# Nanobody variants against the protein YjdM homolog

Target, the protein YjdM homolog: MRLLYVIKKENPMDQMPNCPKCQSEYVYHDSINFVCPDCGNEWDNNEIQESDDDQLIVKDSNGNLLAEGDNVLLIKDLKLKGSSEVLKKGTKFKNIRLVNGDHNVDCGKIMLKSEFLKKA

Starting nanobody, numbered sequentially along its chain: QLQLQESGPGLVKPSETLSLTCTVSGGSVRDMFFYWGWIRQPPGKGLEWIGHIDNRGNTNYNPSLENRVTISVDTSKNQFSLKLSSVTAADTAVYYCAREPSERTDDVKIKGGYRGQGTLVTVSS

A model of the two together, with the target as the first chain:
Amino acid sequence: MRLLYVIKKENPMDQMPNCPKCQSEYVYHDSINFVCPDCGNEWDNNEIQESDDDQLIVKDSNGNLLAEGDNVLLIKDLKLKGSSEVLKKGTKFKNIRLVNGDHNVDCGKIMLKSEFLKKA
Amino acid sequence: QLQLQESGPGLVKPSETLSLTCTVSGGSVRDMFFYWGWIRQPPGKGLEWIGHIDNRGNTNYNPSLENRVTISVDTSKNQFSLKLSSVTAADTAVYYCAREPSERTDDVKIKGGYRGQGTLVTVSS
């Protein structure tokens, strides 16, 4: 079965996987990941996501511990895909959350790596 | 809190232009982290991605439709629109507007998308 739009514009999709979280039939593809429009779940083609951390310790770029609700500053420009737009050095994110994974700082709309952040 | 609401005629004659508008509340069409897109589902078939537009007006369309599709944004009204020209009965579908995360990089992960309720558009003479 084919996905709605798995790889850029080349292959029309005639089937999408159901959302593994809510079983939505309305999943679409954003060129990299499958996206569920009903619950907001996002995944790539990996079957296994592991969470074996019963303690979450996150350090900023200076080695300082980050905590839930901290404010942080971006320490370098980060390029967004396919455009000249950048997330500028010095951008402040308030009231962060800490999560497992490579992008371990939840800044609201986006998730970032703590190595690109410093505690404000 | 984010809401996407489709509006437009539910009946369109063959050869005419299908025109829909999506009104965004609880978010902004100027947001650089998202694309604003249209998808459709013909009766008894799967979802078909139509295309999207970013906050700067750059568009990307499904190649099978690109000659007939125009997506535009009106930042002053916080709306984006679909025009599909030269419609036939094959264009009968439920049409959805959607907020899509822009393509991520290894450095930035953008949280998932959101879809409106959908509106049925019937193409009939």
């Amino acid at each position: 079965m084919r996905l709605l739009y798995v790889i850029k514009k080349e292959n029309p999709m005639d089937q999408m996987p159901n959302c593994p979280k809510c079983q939505s039939e309305y999943v679409y593809h954003d060129s990299i990941n499958f996206v569920c429009p009903d619950c907001g779940n996002e995944w790539d083609n990996n079957e296994i996501q592991e969470s074996d951390d019963d303690q979450l310790i996150v350090k900023d770029s200076n080695g300082n511990l980050l905590a839930e609700g901290d404010n942080v500053l971006l320490i370098k420009d980060l390029k967004l895909k396919g455009s000249s737009e950048v997330l500028k050095k010095g951008t402040k994110f308030k009231n962060i959350r800490l999560v497992n994974g490579d992008h371990n700082v939840d800044c609201g709309k986006i998730m970032l790596k703590s190595e690109f952040l410093k505690k404000a | 809190q984010l809401q996407l609401q489709e509006s437009g005629p539910g009946l369109v004659k063959p050869s005419e232009t299908l025109s829909l508008t999506c009104t965004v509340s609880g978010g902004s069409v100027r947001d650089m982290f998202f694309y604003w897109g249209w998808i459709r589902q013909p009766p008894g078939k799967g979802l078909e991605w139509i295309g999207h537009i970013d906050n700067r007006g750059n568009t990307n369309y499904n190649p099978s439709l690109e000659n007939r599709v125009t997506i535009s944004v009106d930042t002053s009204k916080n709306q984006f629109s679909l025009k599909l020209s030269s419609v036939t009965a094959a264009d009968t579908a439920v049409y959805y507007c959607a907020r899509e995360p822009s393509e991520r990089t290894d450095d930035v992960k953008i949280k998932g998308g959101y879809r409106g309720q959908g509106t049925l558009v019937t193409v009939s003479s």

All structures here are computed, and the effect of each swap is inferred from a prediction of the interface rather than measured.

## Trial 1: F34E and D107N

The binder's Phe34, in CDR1, lies against target Lys109, while its Asp107, in CDR3, contacts target Leu78 and Phe116. With both swapped, the variant ranks worse than the starting design, which remains the reference. The complex is too uncertain for new contacts to be read. Losing the aromatic ring may matter, but either swap could be responsible.

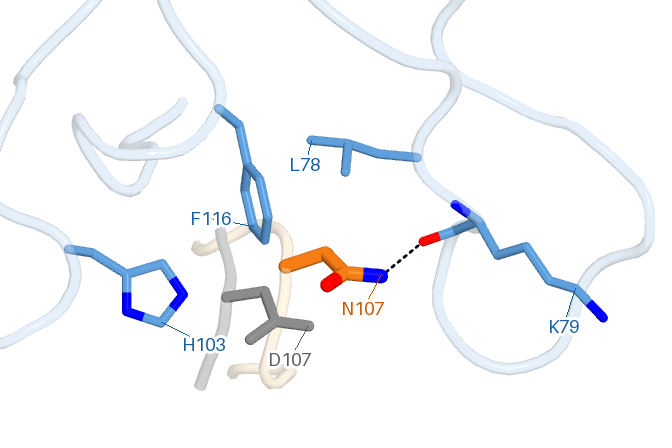
D107N with target Leu78, Lys79, His103 and Phe116; close-ups show the old side chain in gray, the new one in orange and target residues in blue. Each close-up shows one of several predicted models, with close polar atoms joined by dashes; the description keeps to bonds found in a majority of the models.

## Trial 2: D31A

Binder Asp31, in CDR1, forms a salt bridge with target Lys109. When alanine replaces it, predicted affinity decreases. No reliable pose emerges, but alanine cannot pair with a charge, so the missing salt bridge is the likely cause.

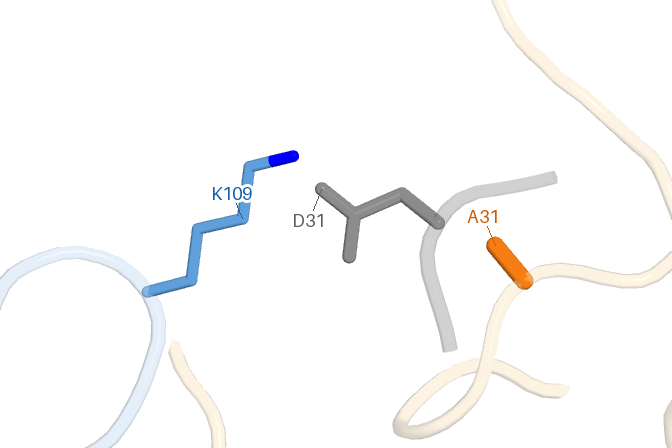
D31A beside target Lys109.

## Trial 3: F33V and D107N

In the binder's CDR1, Phe33 rests on target Leu80 and Ile110. It becomes valine, while binder Asp107, next to target Leu78 and Phe116, again becomes asparagine. Computed binding goes down, and the binder's placement is uncertain. Valine may be too short to reach the hydrophobic pair, although D107N, shared with trial 1, could account for both results.

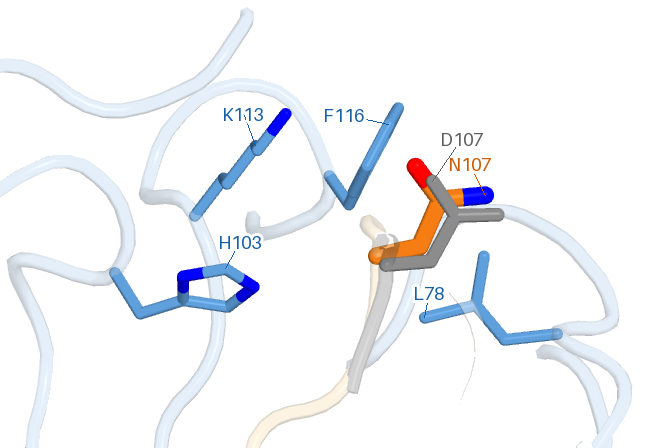
D107N with target Leu78, His103, Lys113 and Phe116.

## Trial 4: K111E and G112Y

Binder Lys111, in CDR3, forms a salt bridge with target Asp106, hydrogen-bonds to the backbone of target Gly108 and Lys109, and touches target Met111. Its neighbour Gly112 only grazes target Val35, Gly40 and Glu42. Swapping both makes predicted affinity fall sharply, leaving no trustworthy pose. Glutamate probably repels target Asp106, and tyrosine may also crowd the loop.

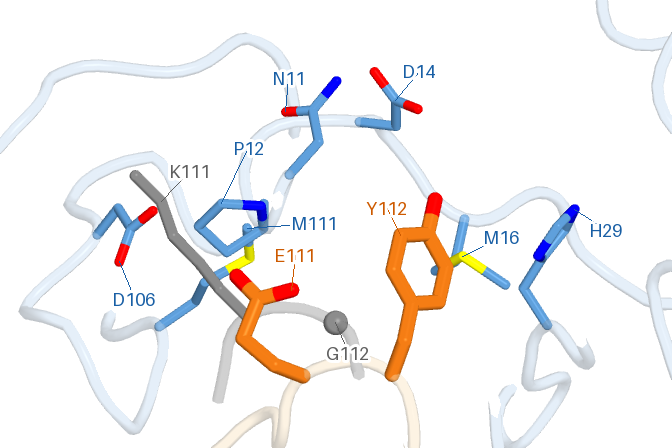
K111E and G112Y, with target residues including His29, Asp106 and Met111.

## Trial 5: T105E and D106W

Within CDR3, binder Thr105 sits against target Leu80 and Lys81, and binder Asp106 makes a backbone hydrogen bond to target His103. The double swap ranks worse than the reference. Its contacts cannot be assigned with confidence. Both replacements are larger, so one or both may fit poorly where the loop approaches the target.

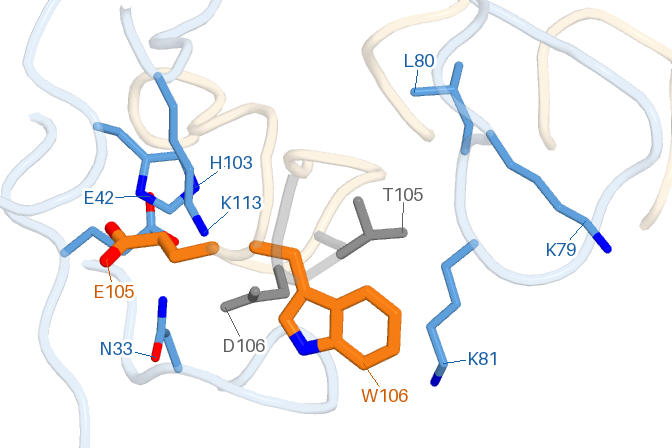
T105E and D106W laid onto the reference pose, with target residues including Lys79, Leu80, Lys81, His103 and Lys113.

## Trial 6: F33L and G113P

Binder Phe33 covers target Leu80 and Ile110, while Gly113 in CDR3 brushes target Tyr28, Pro37 and nearby residues. With leucine and proline in their places, predicted affinity is about unchanged, and the reference stays.

Leu33 keeps both hydrophobic partners and adds target Lys109, suggesting that a large aliphatic group can stand in for the ring. Pro113 has no consistent partner, and the pose shifts, trading some polar contacts for others.

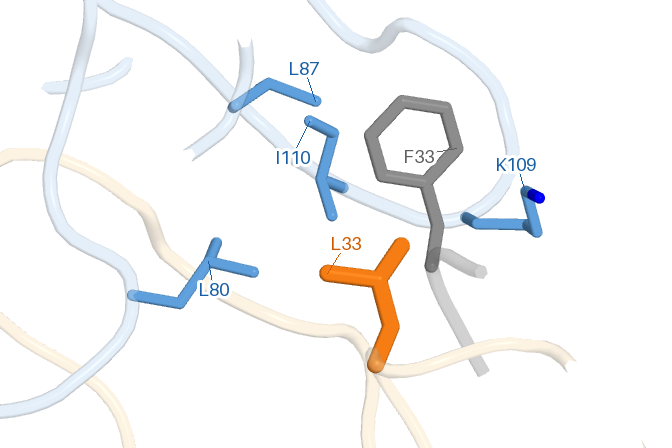
F33L among target Leu80, Leu87, Lys109 and Ile110.

## Trial 7: R104N and V108I

In the binder's CDR3, Arg104 leans on target Ile32, and Val108 sits among target Leu78, Leu80, Ile110 and Leu112. Predicted affinity rises greatly with the two swaps, and this variant becomes the reference.

In a shifted pose, Ile108 contacts target Leu78, Leu87, Ile110 and Leu112, while Asn104 only skims target Lys81. Isoleucine's extra carbon plausibly fills the hydrophobic cluster better. Removing a positive charge near a lysine-rich target loop may also help, and the two effects cannot be separated.

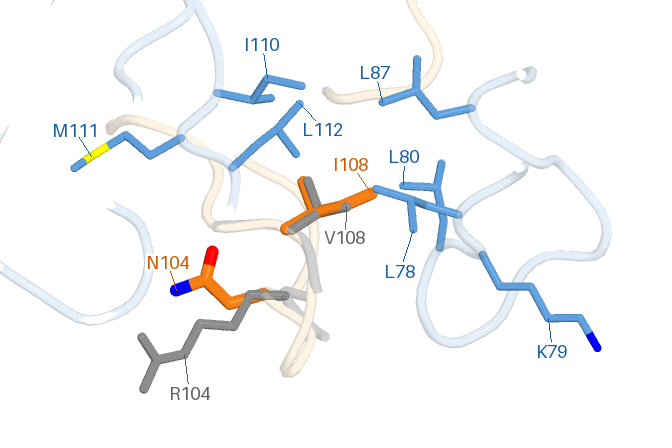
V108I and R104N, with target residues including Leu78, Leu80, Leu87, Ile110 and Leu112.

## Trial 8: T105V and K109V

Binder Thr105 touches target Leu80 and Lys81. Binder Lys109, also in CDR3, lies along target His103 and pairs its backbone with that of target Met111. With valine at both positions, computed binding goes down steeply.

The valines retain these contacts, and Val109 adds packing against target Met111, so the contacts do not readily explain the loss. Position 105 may need its hydroxyl, or position 109 may prefer a long, flexible side chain.

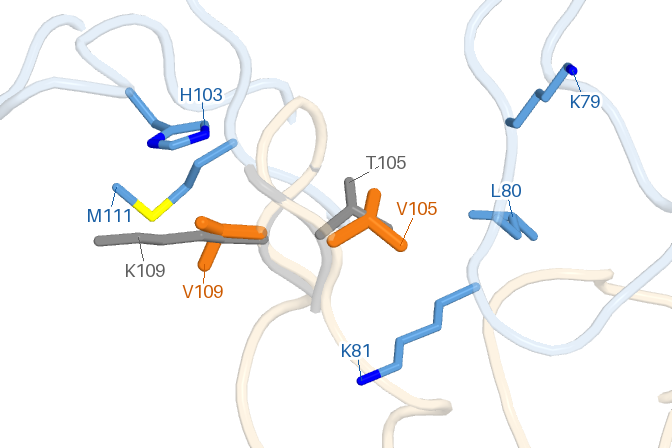
K109V and T105V with target Lys79, Leu80, Lys81, His103 and Met111.

## Trial 9: I110P

The binder's Ile110, in CDR3, meets the target's own Ile110. A proline here ranks worse. The pose moves, and Pro110 makes only glancing contact with target Lys109 and Ile110. Despite contacts gained elsewhere, the swap probably costs hydrophobic packing and may strain a segment whose flanking residues both bond to the target backbone.

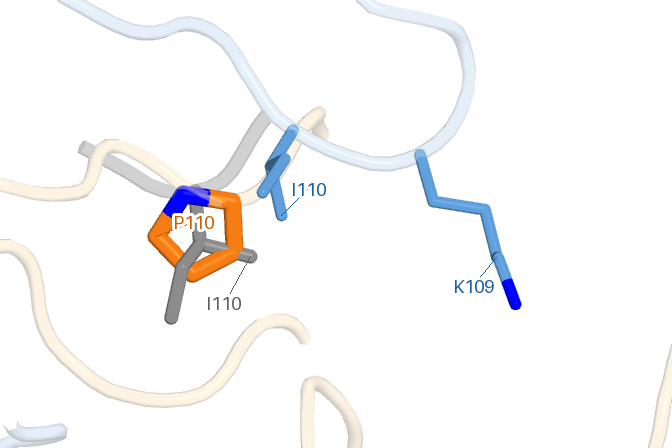
I110P with target Lys109 and Ile110, the old binder laid onto the new pose.

## Trial 10: T105S

Serine removes a methyl group from binder Thr105, which contacts target Leu80 and Lys81. Computed binding holds roughly level, and the swap is not carried forward. In an adjusted pose, Ser105 lightly touches target Lys79, Lys81 and His103. Close packing here seems dispensable, at least when the residue stays small and polar.

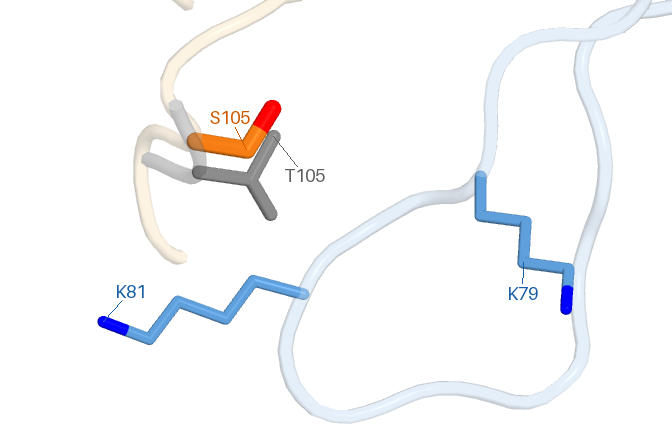
T105S with target Lys79 and Lys81, the old binder laid onto the new pose.

## Trial 11: S102R

Binder Ser102, in CDR3, has no stable contact with the target. With arginine in its place, predicted affinity increases, and the variant becomes the reference. The pose shifts, and Arg102 hydrogen-bonds to the backbone of target Lys81. Its long side chain probably reaches a carbonyl oxygen that serine cannot, adding a hold on this target loop.

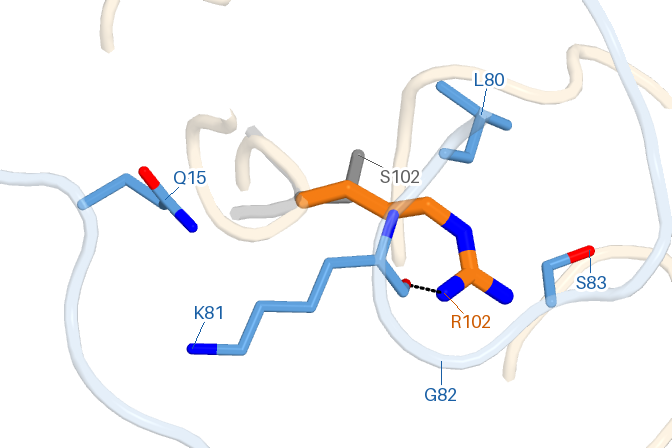
S102R with target Gln15, Leu80, Lys81, Gly82 and Ser83, the old binder laid onto the new pose.

## Trial 12: D31Y

Tyrosine replaces binder Asp31, the salt-bridge partner of target Lys109. Predicted affinity falls. Tyr31 finds no lasting contact, and the altered pose brings binder Arg99 close to the like charge of target Lys109. Since both a small and a large neutral residue do worse here, the negative charge is probably what counts.

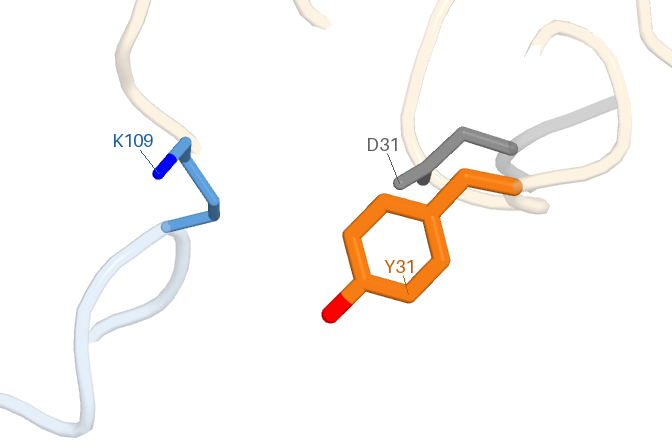
D31Y with target Lys109.

## Trial 13: E100I

Binder Glu100, in CDR3, just reaches target Leu3. The isoleucine variant ranks about level with the reference and is set aside. Ile100 now packs against that leucine, but the pose shifts and binder Lys111 loses its hydrogen bond to target Gly108. The gain and loss may offset each other.

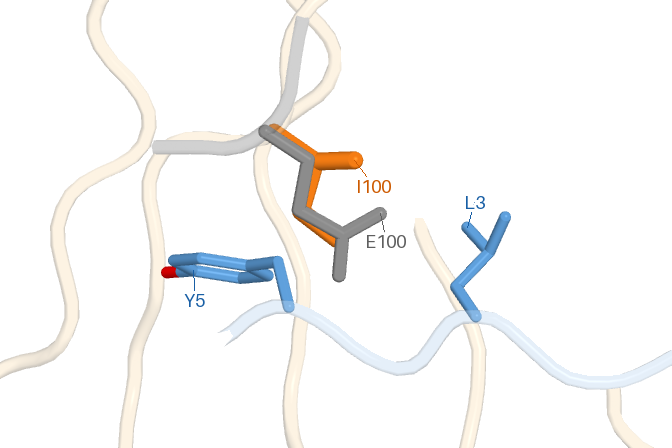
E100I with target Leu3 and Tyr5.

## Trial 14: F34P and E103D

Binder Phe34 rests against target Lys109, and Glu103 in CDR3 against target Lys81. After both swaps, predicted affinity decreases. Asp103 still contacts its lysine, whereas Pro34 has no steady partner, and binder Thr105 and Ile110 lose packing as the pose moves. Proline may remove useful surface and distort CDR1, though the shorter acid could contribute.

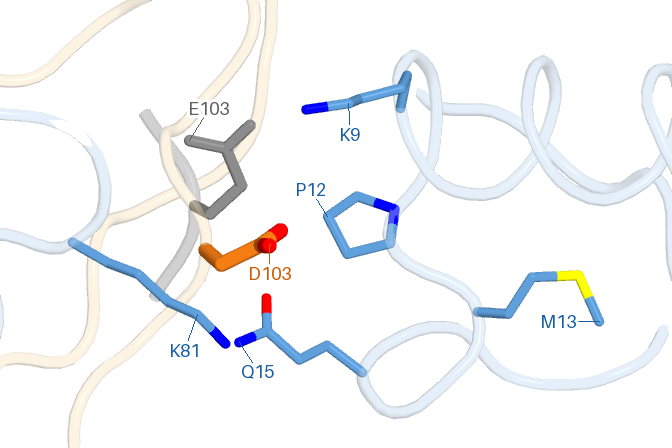
E103D with target Lys9, Pro12, Met13, Gln15 and Lys81.

## Trial 15: F34Y and K109M

Binder Phe34, on target Lys109, gains a hydroxyl, while binder Lys109, which contacts target His103 and Met111, loses its charge. Computed binding changes little, so the reference stands.

Both new residues keep the old contacts, although binder Lys111 loses some in the shifted pose. This suggests that either ring serves at position 34, and that length and flexibility matter more than charge at binder position 109.

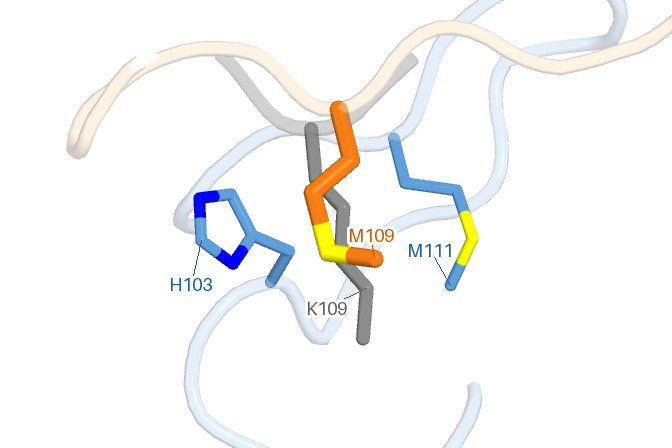
K109M with target His103 and Met111.

## Trial 16: G113T

In the current reference, binder Gly113 makes no persistent contact with the target. Threonine leaves predicted affinity about where it was and is not kept. The pose adjusts, but Thr113 also lacks a partner, which probably explains why the position tolerates a side chain.

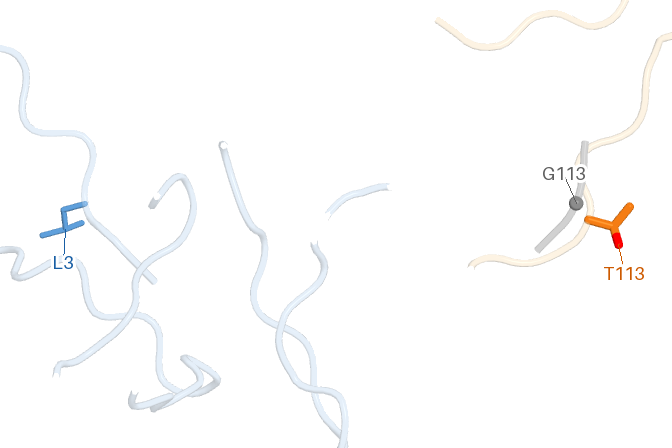
G113T with target Leu3.

## Trial 17: N104S

Binder Asn104 has only marginal contact with target Lys81. With serine there, the design ranks about the same, and the reference is retained. Ser104 does not engage the target consistently in the shifted pose, so the choice between these small polar residues appears unimportant.

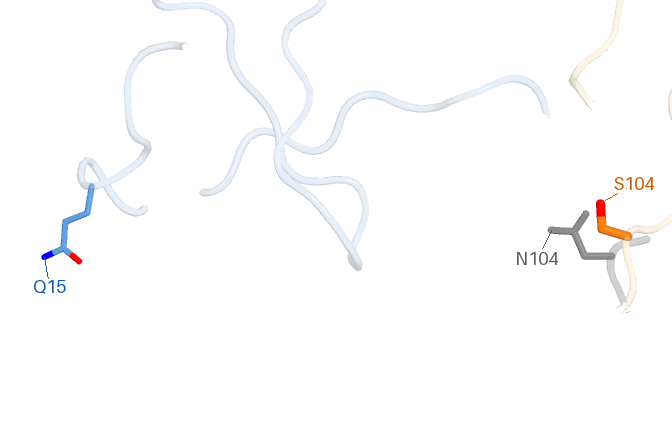
N104S with target Gln15.

## Trial 18: K109P and Y114R

Binder Lys109 contacts target His103 and the backbone of target Met111, while Tyr114, at the end of CDR3, has no regular partner. The two swaps send predicted affinity down sharply, and neither is kept.

Pro109 retains both partners, including a backbone hydrogen bond, and Arg114 grazes target Tyr5. As the pose shifts, however, binder Asp106 loses its hydrogen bond to target Lys113, and binder Lys111 loses its hold on target Gly108. Proline, rigid and lacking an amide hydrogen, may distort this segment, but an effect of the arginine cannot be excluded.

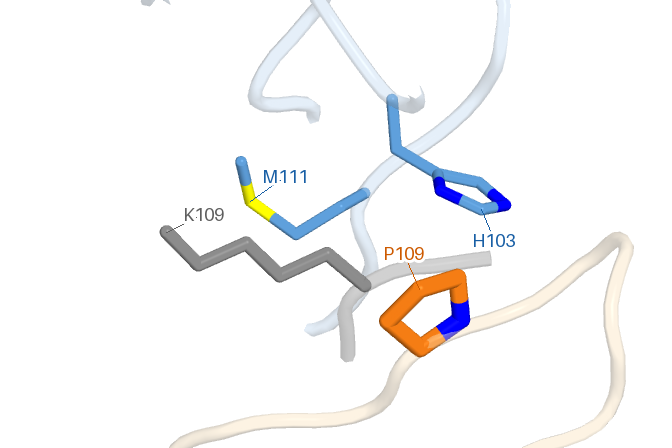
K109P with target His103 and Met111.

## What the predictions favor

The best design is the reference from trial 11, carrying S102R, R104N and V108I. It ranks far better than the start, and its interface is predicted with confidence.

Final nanobody: QLQLQESGPGLVKPSETLSLTCTVSGGSVRDMFFYWGWIRQPPGKGLEWIGHIDNRGNTNYNPSLENRVTISVDTSKNQFSLKLSSVTAADTAVYYCAREPRENTDDIKIKGGYRGQGTLVTVSS

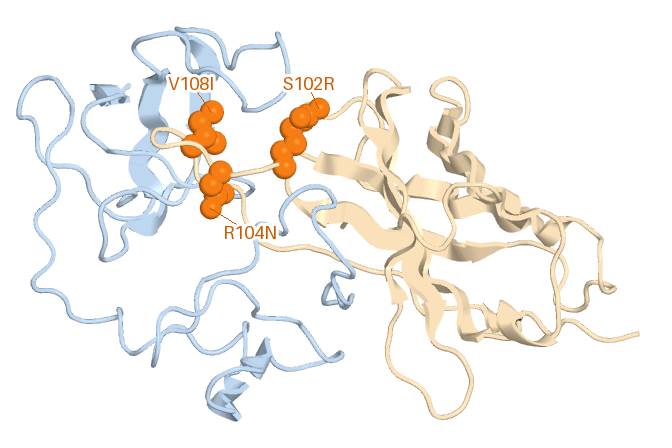
The whole final complex, with the target in pale blue, the binder in pale orange and the side chains that differ from the start as orange spheres.

The predictions favor hydrophobic side chains against target Leu78, Leu80, Leu87, Ile110 and Leu112. The binder supplies Met32 and Phe33 from CDR1, and Ile108 and Ile110 from CDR3. Leucine appears acceptable at position 33. The largest gain pairs isoleucine at 108 with a small, neutral polar residue at 104.

Around this core, the favored binder has an acid at 31 and an aromatic ring at 34 for target Lys109, a lysine at 111 for target Asp106, and an arginine at 102 for the backbone of target Lys81. Binder residues 109 and 111 pair with the target backbone, and a long, flexible side chain seems to suit 109. Threonine or serine serves at 105, while 100 and 113 allow some variation.

The predictions disfavor removing the charge from binder Asp31 or placing proline at binder position 110. Paired swaps also argue, less directly, against proline at 34 or 109, valines at 105 and 109 together, charge reversal at 111, larger residues at 105 and 106, and asparagine at 107.